# Mutating a nanobody against a WXG100 protein

The target is a WXG100 family type VII secretion target from Cyanophyceae, possibly one domain of the full protein. The nanobody is modelled against a mostly helical site that mixes acidic, polar and hydrophobic side chains. All structures and binding effects described here are computed, and none is measured.

Target sequence: MSEYDQRQLHLMSEYIKEFEQGKLKLESLIDTLEALMVSLQTTEASWKDAFESEWWTLEQLYAVALEQSETNLLSSSRDAIDETIVNMKHLLGEVLSPKAALGV

Starting nanobody: QVQLVESGGGLVRPGGSLRLSCAASGSTVRLLFGGWYRQAPGKQRELVARINYDDSTDYADSVKGRFTISRDNAKNAVYLQMNSLKPEDTAVYYCNALVESDRIRKYWGQGTQVTVSS

A model of the two together, with the target as the first chain:
């Protein structure tokens, strides 16, 4: 995995942390993750497909929240958002692991 | 409890057609959006088609022009019309959807086998 891709993946992790800390809005997280994900050059296609599926889930949850802004839709979607964030962090942890560098 | 119920798989000859159905079961549910993924033996799971919350659609390049995704909101169902089937389409097809009940959650179906063989 290239040094460029490693930097991009670390940035993805950092933006997810900022979102969890309330420093980044969901829309900004979605847009930033898309740009970083598309920029990856040497990361395995299977990993990119798995991450894109989680990103797509966030995009759809955001669209639902926009449509129903007068309700507590973000609170009704909270479990799904949290699960998606956990899955993204798991995927990033796996691809950035020293064990991934050894091919295991 | 909410479950995604898949149907419509089977064995067909090359050039044949199948229609997959995926319906959200349960009391007082609404299917918000969904899609179809497939996994052939020894291969990674891949996106086939999905229909977004705004009714726009995404297709894998390998199925464009042959497969059509649609939904019926009254039945809380998503459909995949598969035409001009090829042996390369042989896989287990999985439905994935966001469903609203008391909360919004993502569900996966258990899969339905599609086999295209002479």
């Amino acid at each position: 995995m290239s040094e460029y891709d490693q930097r991009q993946l670390h940035l993805m992790s950092e933006y997810i942390k900022e979102f969890e800390q309330g420093k980044l809005k969901l829309e900004s997280l979605i847009d930033t993750l898309e740009a970083l994900m598309v920029s990856l050059q040497t990361t395995e296609a299977s990993w990119k497909d798995a991450f894109e599926s989680e990103w797509w889930t966030l995009e759809q949850l955001y669209a639902v929240a926009l449509e129903q802004s007068e309700t507590n839709l973000l609170s009704s979607s909270r479990d799904a958002i949290d699960e998606t964030i956990v899955n993204m962090k798991h995927l990033l942890g796996e691809v950035l692991s020293p064990k991934a560098a050894l091919g295991v | 409890q909410v479950q995604l119920v898949e149907s419509g798989g089977g064995l067909v000859r090359p050039g044949g057609s199948l229609r997959l159905s995926c319906a959200a079961s349960g009391s007082t549910v609404r299917l918000l959006f969904g899609g179809w993924y497939r996994q052939a033996p020894g291969k990674q799971r891949e996106l086939v088609a999905r229909i977004n919350y705004d009714d726009s659609t995404d297709y894998a390049d390998s199925v464009k022009g042959r497969f059509t995704i649609s939904r019926d909101n009254a039945k809380n169902a998503v459909y995949l019309q598969m035409n001009s089937l090829k042996p390369e389409d042989t896989a287990v097809y999985y439905c994935n959807a966001l469903v609203e009940s008391d909360r919004i959650r993502k569900y996966w179906g258990q899969g339905t086998q599609v086999t295209v063989s002479s």

Residues are numbered sequentially along each chain, without an antibody numbering scheme. Each round mutates the baseline, the best design so far.

## Round 1: Ile104→Val

In the binder's CDR3, Ile104 makes a backbone hydrogen bond with target Ser76 and rests against target Ser77. Put simply, the mutation is predicted to tighten binding, and it enters the baseline.

Valine keeps the bond and touches both serines, while binder Phe33 gains contact with target Thr57, Leu61 and Val64. The shorter side chain may let the surfaces settle closer.

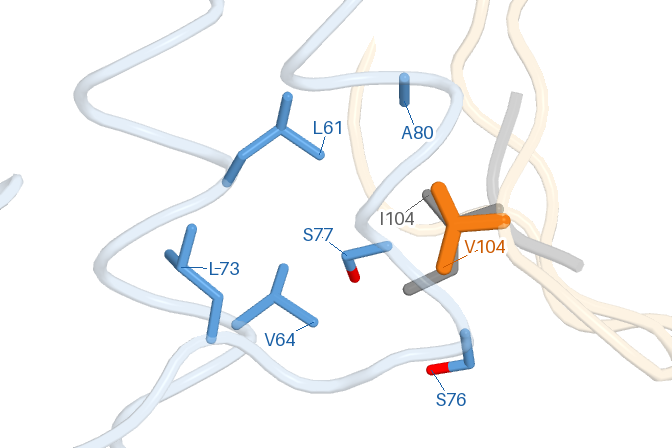
Ile104→Val near target Ser76, Ser77 and Ala80, with the old side chain gray, the new one orange and target residues blue. Throughout, dashed lines are the polar contacts of just the one model drawn; a bond that most other predictions lack is treated as absent in the text.

## Round 2: Tyr53→Val

Tyr53 of CDR2 lies against target Ala63, Val64 and Glu67, hydrogen-bonding to Glu67 and, through a backbone bond, to Gln60. Should the binder carry valine here, its predicted affinity falls sharply.

Valine retains Gln60 and Ala63 but loses Val64 and Glu67, and binder Phe33 gives up its recent gains. Nothing in this variant seems to make up for the missing ring.

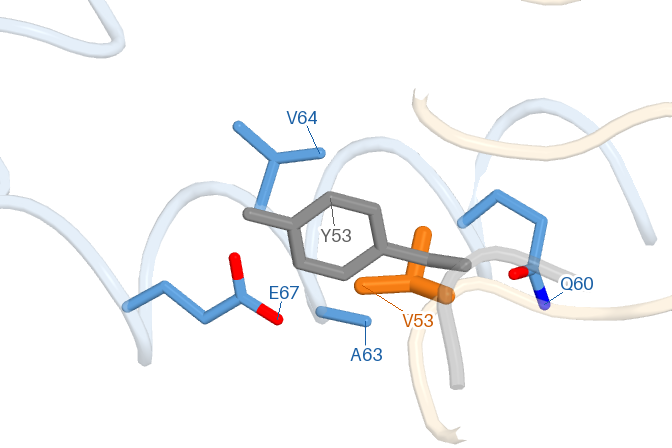
Tyr53→Val beside target Gln60, Ala63, Val64 and Glu67.

## Round 3: Arg50→Asn

Arg50 of CDR2 forms a salt bridge with target Glu52 and leans on target Trp56. If we introduce asparagine, we see much looser binding in the model.

The tryptophan contact survives, but the salt bridge and binder Phe33's added contacts disappear. Short, neutral asparagine probably cannot replace the charge pairing.

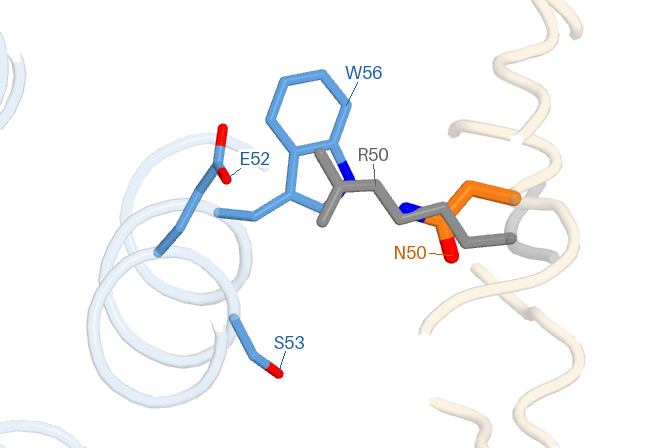
Arg50→Asn near target Glu52, Ser53 and Trp56.

## Round 4: Leu32→Ala/Arg50→Thr/Asp102→Asn

Besides Arg50, this round changes Leu32 of CDR1, which contacts target Val64, and Asp102 of CDR3, which grazes target Ser76. The variant is predicted to bind far worse.

It cannot be placed reliably on the target. Losing Arg50's charge may contribute, but the three effects cannot be separated.

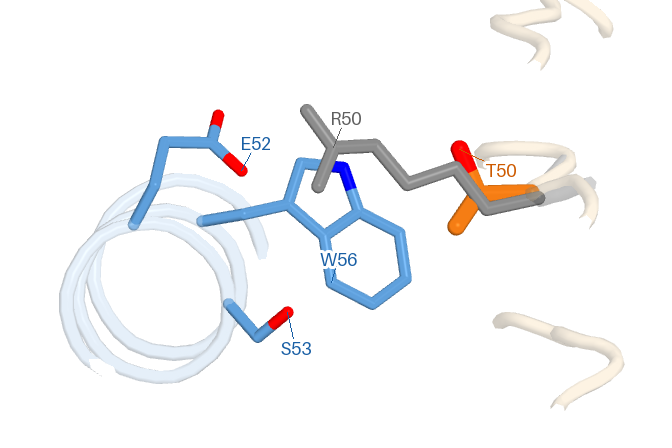
Arg50→Thr laid onto the earlier design's pose, near target Glu52, Ser53 and Trp56.

## Round 5: Lys106→Arg

Lys106 of CDR3 pairs with target Glu54. In short, arginine is expected to make the binder hold more tightly, and it joins the baseline.

It preserves the salt bridge and adds a hydrogen bond to target Thr84, plausibly because its broad guanidinium group can serve two partners.

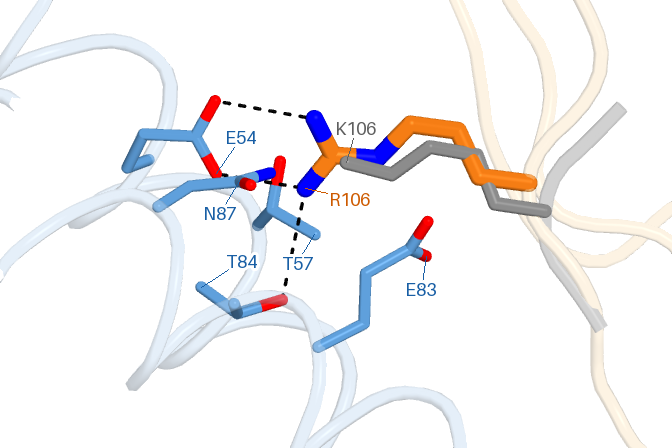
Lys106→Arg among target Glu54, Thr57, Glu83 and Thr84.

## Round 6: Arg50→Asn/Arg103→Lys/Arg106→Met

These arginines form salt bridges with target Glu52, Asp79 and Glu54, respectively, and Arg106 also bonds to target Thr84. With all three replaced, computed affinity drops steeply.

No dependable pose emerges. Arg50→Asn is costly even alone, so the result says little about the other two mutations.

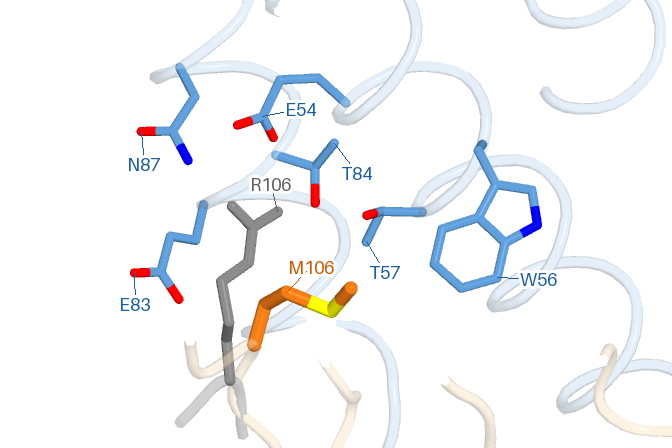
Arg106→Met near target Glu54, Glu83 and Thr84.

## Round 7: Val104→Leu

Val104 holds its backbone bond to target Ser76 and sits against Ser76, Ser77 and Ala80. If we introduce leucine, the prediction is much weaker binding.

The backbone bond and Ala80 contact vanish, as do the links from binder Arg103 to target Asp79 and from binder Arg106 to target Thr84. Leucine's longer shape likely displaces the loop.

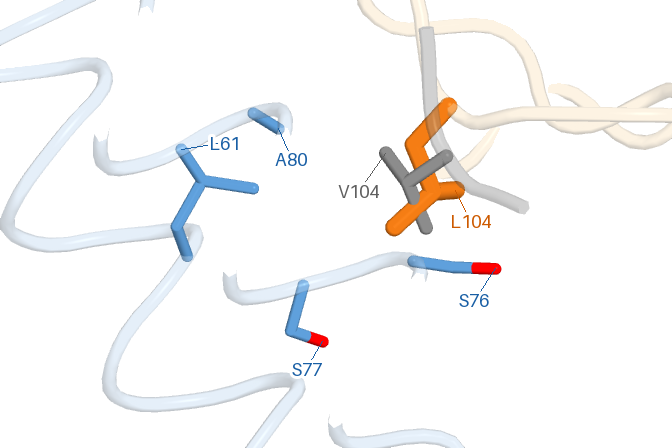
Val104→Leu beside target Leu61, Ser76, Ser77 and Ala80.

## Round 8: Asn52→Gly/Tyr53→Val/Leu98→Phe

Binder Asn52 hydrogen-bonds to target Trp56 and touches Gln60, binder Tyr53 spans target Gln60 to Glu67, and Leu98 of CDR3 contacts target Thr57. This variant is predicted to bind better, and all three mutations enter the baseline.

Gly52 makes little contact, Val53 keeps only the backbone bond to target Gln60, and binder Arg106 loses target Thr84. Phe98, however, covers target Thr57, Leu61 and Ala80. Its ring may offset the losses, although no variant isolates it. Tyr53→Val, damaging alone, is tolerated in this company.

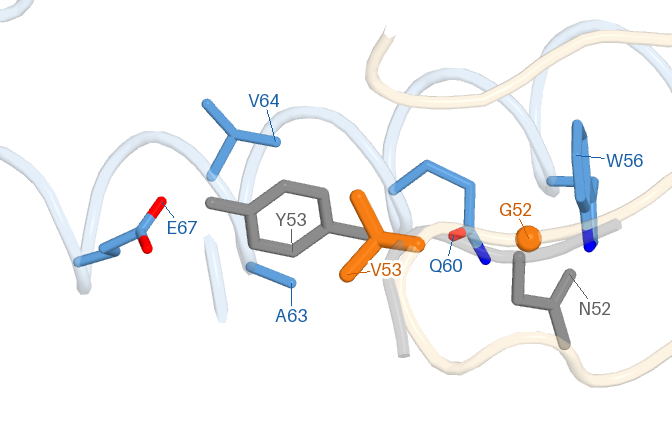
Tyr53→Val and Asn52→Gly near target Trp56, Gln60, Val64 and Glu67.

## Round 9: Phe33→Leu/Gly34→Asn/Ile51→Ser

Phe33 of CDR1 covers target Trp56, Thr57, Gln60, Leu61 and Val64, while binder Gly34 and Ile51 only brush Trp56. Put simply, these mutations greatly weaken modelled binding.

The pose becomes uncertain. Losing the central ring is one possible cause, and disturbing the nanobody's own packing is another.

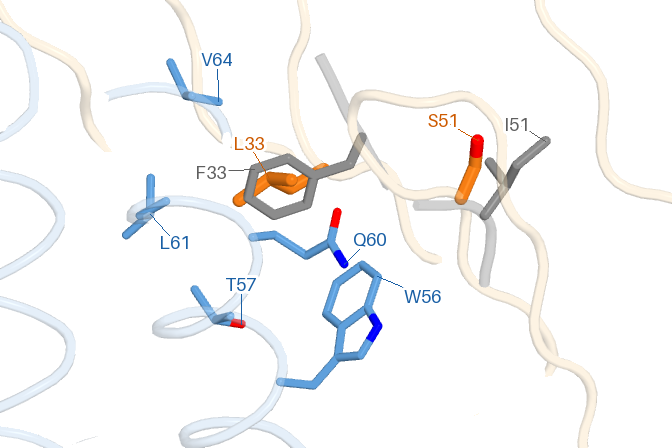
Phe33→Leu and Ile51→Ser near target Trp56, Thr57, Gln60, Leu61 and Val64.

## Round 10: Arg50→Trp

Arg50 still engages target Glu52 and Trp56. Should the binder carry tryptophan instead, its expected affinity falls a long way.

The new ring touches target Trp56 and Thr57, but the salt bridge goes, the pose shifts, and binder Phe33 loses Trp56. Bulk apparently cannot substitute for charge.

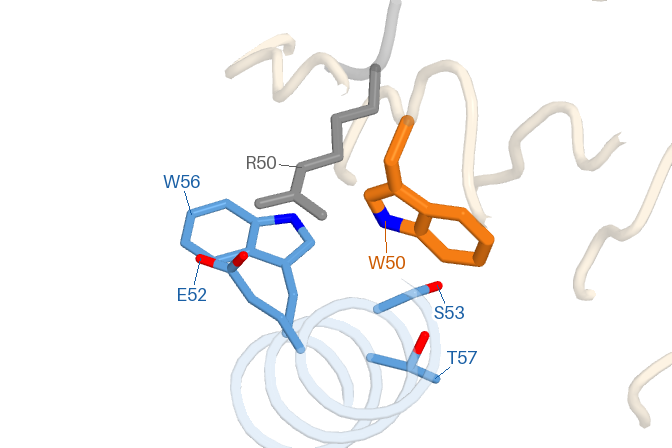
Arg50→Trp near target Glu52, Trp56 and Thr57.

## Round 11: Val104→His

Val104 now touches target Ser76 and Ser77, with its backbone bond intact. If we introduce histidine, we see looser predicted binding.

Histidine keeps these contacts and adds a hydrogen bond to target Gln68, while binder Arg106 loses a salt bridge to target Glu83. The contacts give no clear explanation, though the ring may crowd a spot suited to valine.

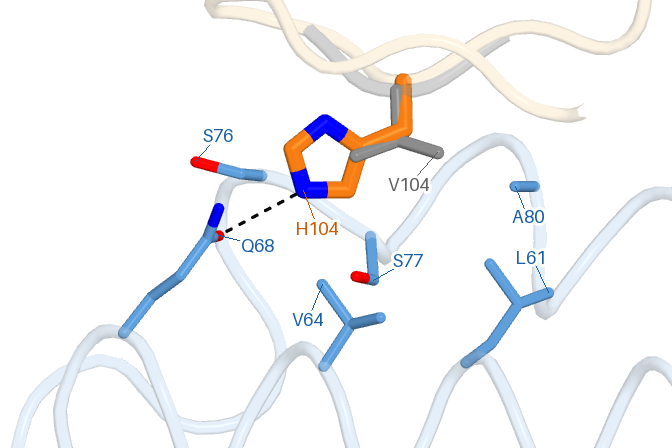
Val104→His near target Gln68, Ser76 and Ser77.

## Round 12: Val53→Thr/Phe98→Leu/Val104→Leu

Binder Val53 and Val104 make backbone bonds to target Gln60 and Ser76, and Phe98 covers target Thr57, Leu61 and Ala80. The variant is computed to bind far worse.

Thr53 adds a bond to target Gln60, but Leu98 retains only Leu61 and Leu104 again loses the Ser76 bond. Val104→Leu could suffice to explain this, given round 7.

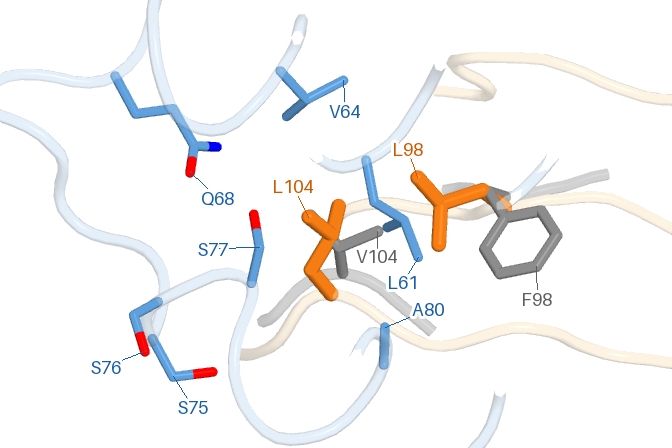
Val104→Leu and Phe98→Leu near target Leu61, Ser76, Ser77 and Ala80.

## Round 13: Glu100→Gly

Glu100 of CDR3 hydrogen-bonds to target Gln68 and Ser76. In short, glycine is predicted to loosen the binder's grip.

It makes no lasting contact, and the bond between framework Tyr37 and target Ser53 also goes. The glutamate probably helps fasten the loop, which glycine may leave more flexible.

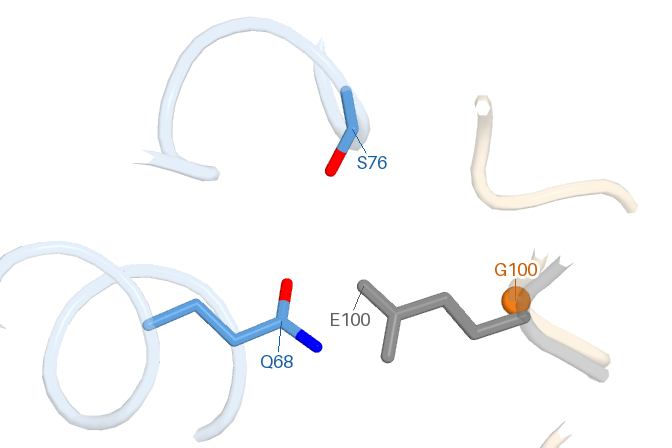
Glu100→Gly beside target Gln68 and Ser76.

## Round 14: Arg50→Tyr

Arg50 pairs with target Glu52 and lies against Trp56. Should the binder carry tyrosine here, its modelled affinity falls.

Tyrosine keeps the Trp56 contact, though binder Phe33 loses its own. With the salt bridge gone, binder Asp58 sits close to target Glu52, suggesting that arginine also buffers these two negative charges.

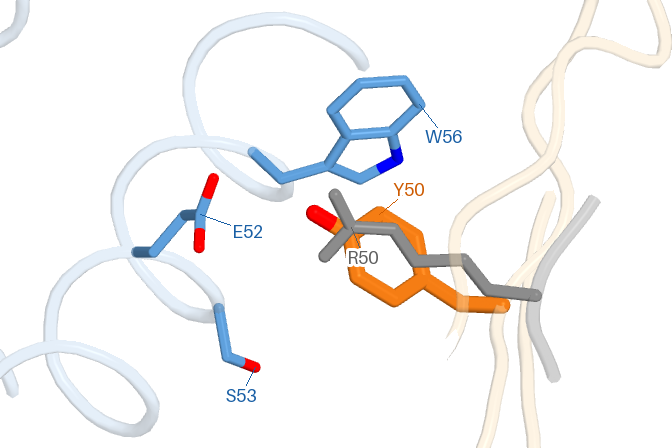
Arg50→Tyr near target Glu52, Ser53 and Trp56.

## Round 15: Arg30→Lys/Phe98→Asn/Arg103→His

Arg30 of CDR1 and Arg103 of CDR3 form salt bridges with target Glu67 and Asp79, and Phe98 covers target Thr57, Leu61 and Ala80. If we introduce all three mutations, predicted binding is far looser.

The model finds no trustworthy placement. Polar asparagine seems ill suited to Phe98's largely nonpolar patch, but either arginine mutation could share responsibility.

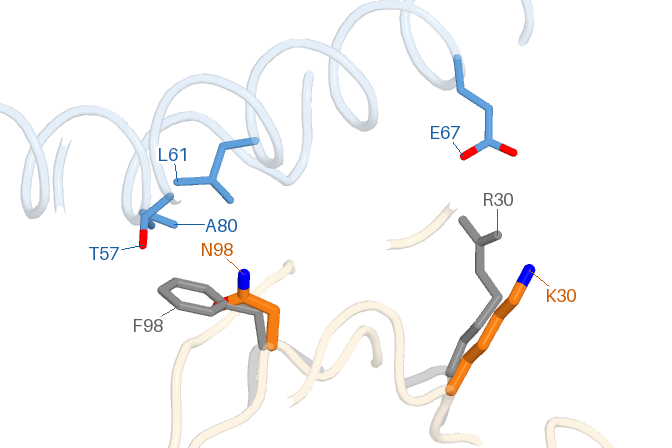
Phe98→Asn and Arg30→Lys laid onto the earlier design's pose, near target Thr57, Leu61, Glu67 and Ala80.

## Round 16: Arg106→Ser

Arg106 now forms salt bridges with target Glu54 and Glu83. The serine variant is predicted to bind about as well, and the baseline keeps arginine.

Serine has no stable partner, binder Tyr37 loses target Ser53, and binder Arg103 gains contact with target Ser76. The salt bridges appear to add little here. Arginine's earlier advantage may have depended on the Thr84 bond, absent since round 8.

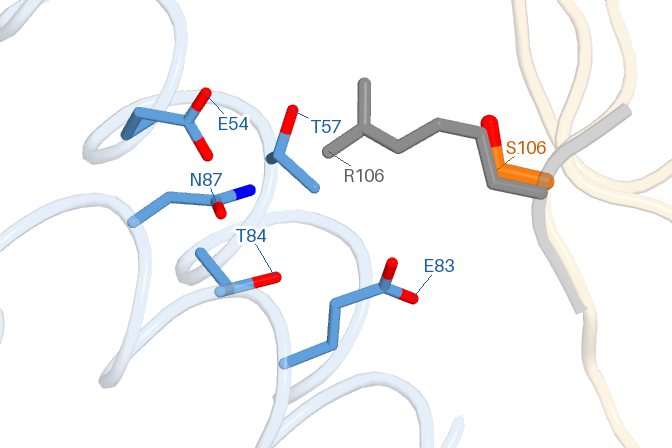
Arg106→Ser near target Glu54, Glu83 and Thr84.

## Round 17: Phe33→Gly/Arg50→Gly/Gly52→Asp

Binder Phe33 spans target Trp56 to Val64, Arg50 engages target Glu52 and Trp56, and binder Gly52 skims target Trp56 and Gln60. Put simply, the combination is expected to bind far less tightly.

No reliable complex results. Removing two large side chains and adding an acid near an acidic surface could each contribute.

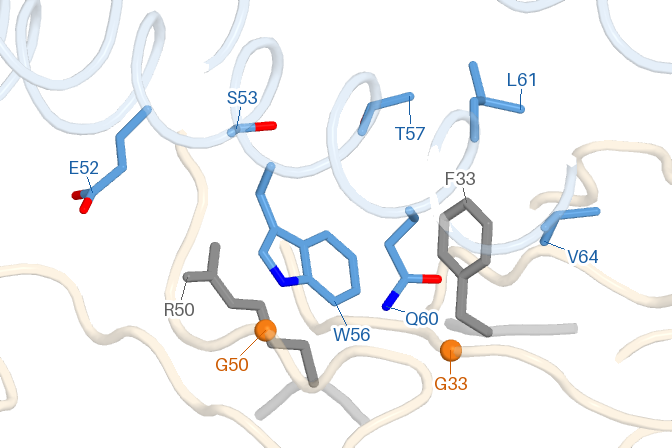
Phe33→Gly and Arg50→Gly near target Glu52, Trp56, Gln60 and Val64.

## What the target wants

The best design is the baseline from round 8, carrying Asn52→Gly/Tyr53→Val/Leu98→Phe/Ile104→Val/Lys106→Arg. It is predicted to bind far better than the start, with a confidently modelled interface.

Final nanobody: QVQLVESGGGLVRPGGSLRLSCAASGSTVRLLFGGWYRQAPGKQRELVARIGVDDSTDYADSVKGRFTISRDNAKNAVYLQMNSLKPEDTAVYYCNAFVESDRVRRYWGQGTQVTVSS

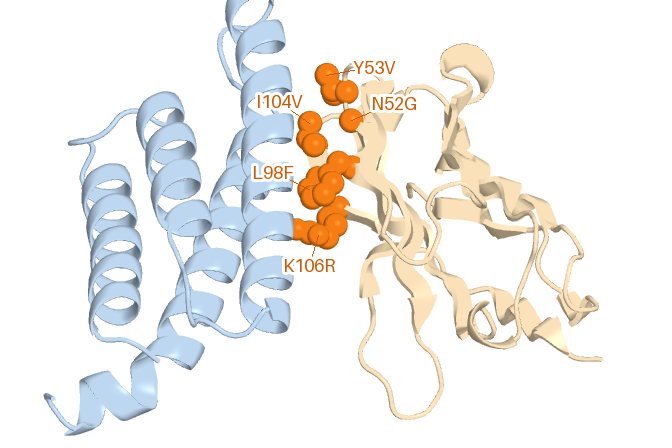
The final complex, with the target pale blue, the binder pale orange and side chains that differ from the start as orange spheres.

The predictions most clearly favor arginine at binder position 50, against target Glu52 and Trp56, and compact valine at 104, preserving the backbone bond to target Ser76. They also favor Glu100 for its hydrogen bonds to target Gln68 and Ser76.

Aromatic rings at binder positions 33 and 98 cover the patch around target Thr57 and Leu61, although neither is tested alone. The same caution applies to the salt bridges from binder Arg30 and Arg103 to target Glu67 and Asp79. Position 106 is more forgiving, accepting serine in the final design.

The predictions argue against neutral replacements at binder position 50, larger side chains at 104, glycine at 100, and trimming Tyr53 without the accompanying changes.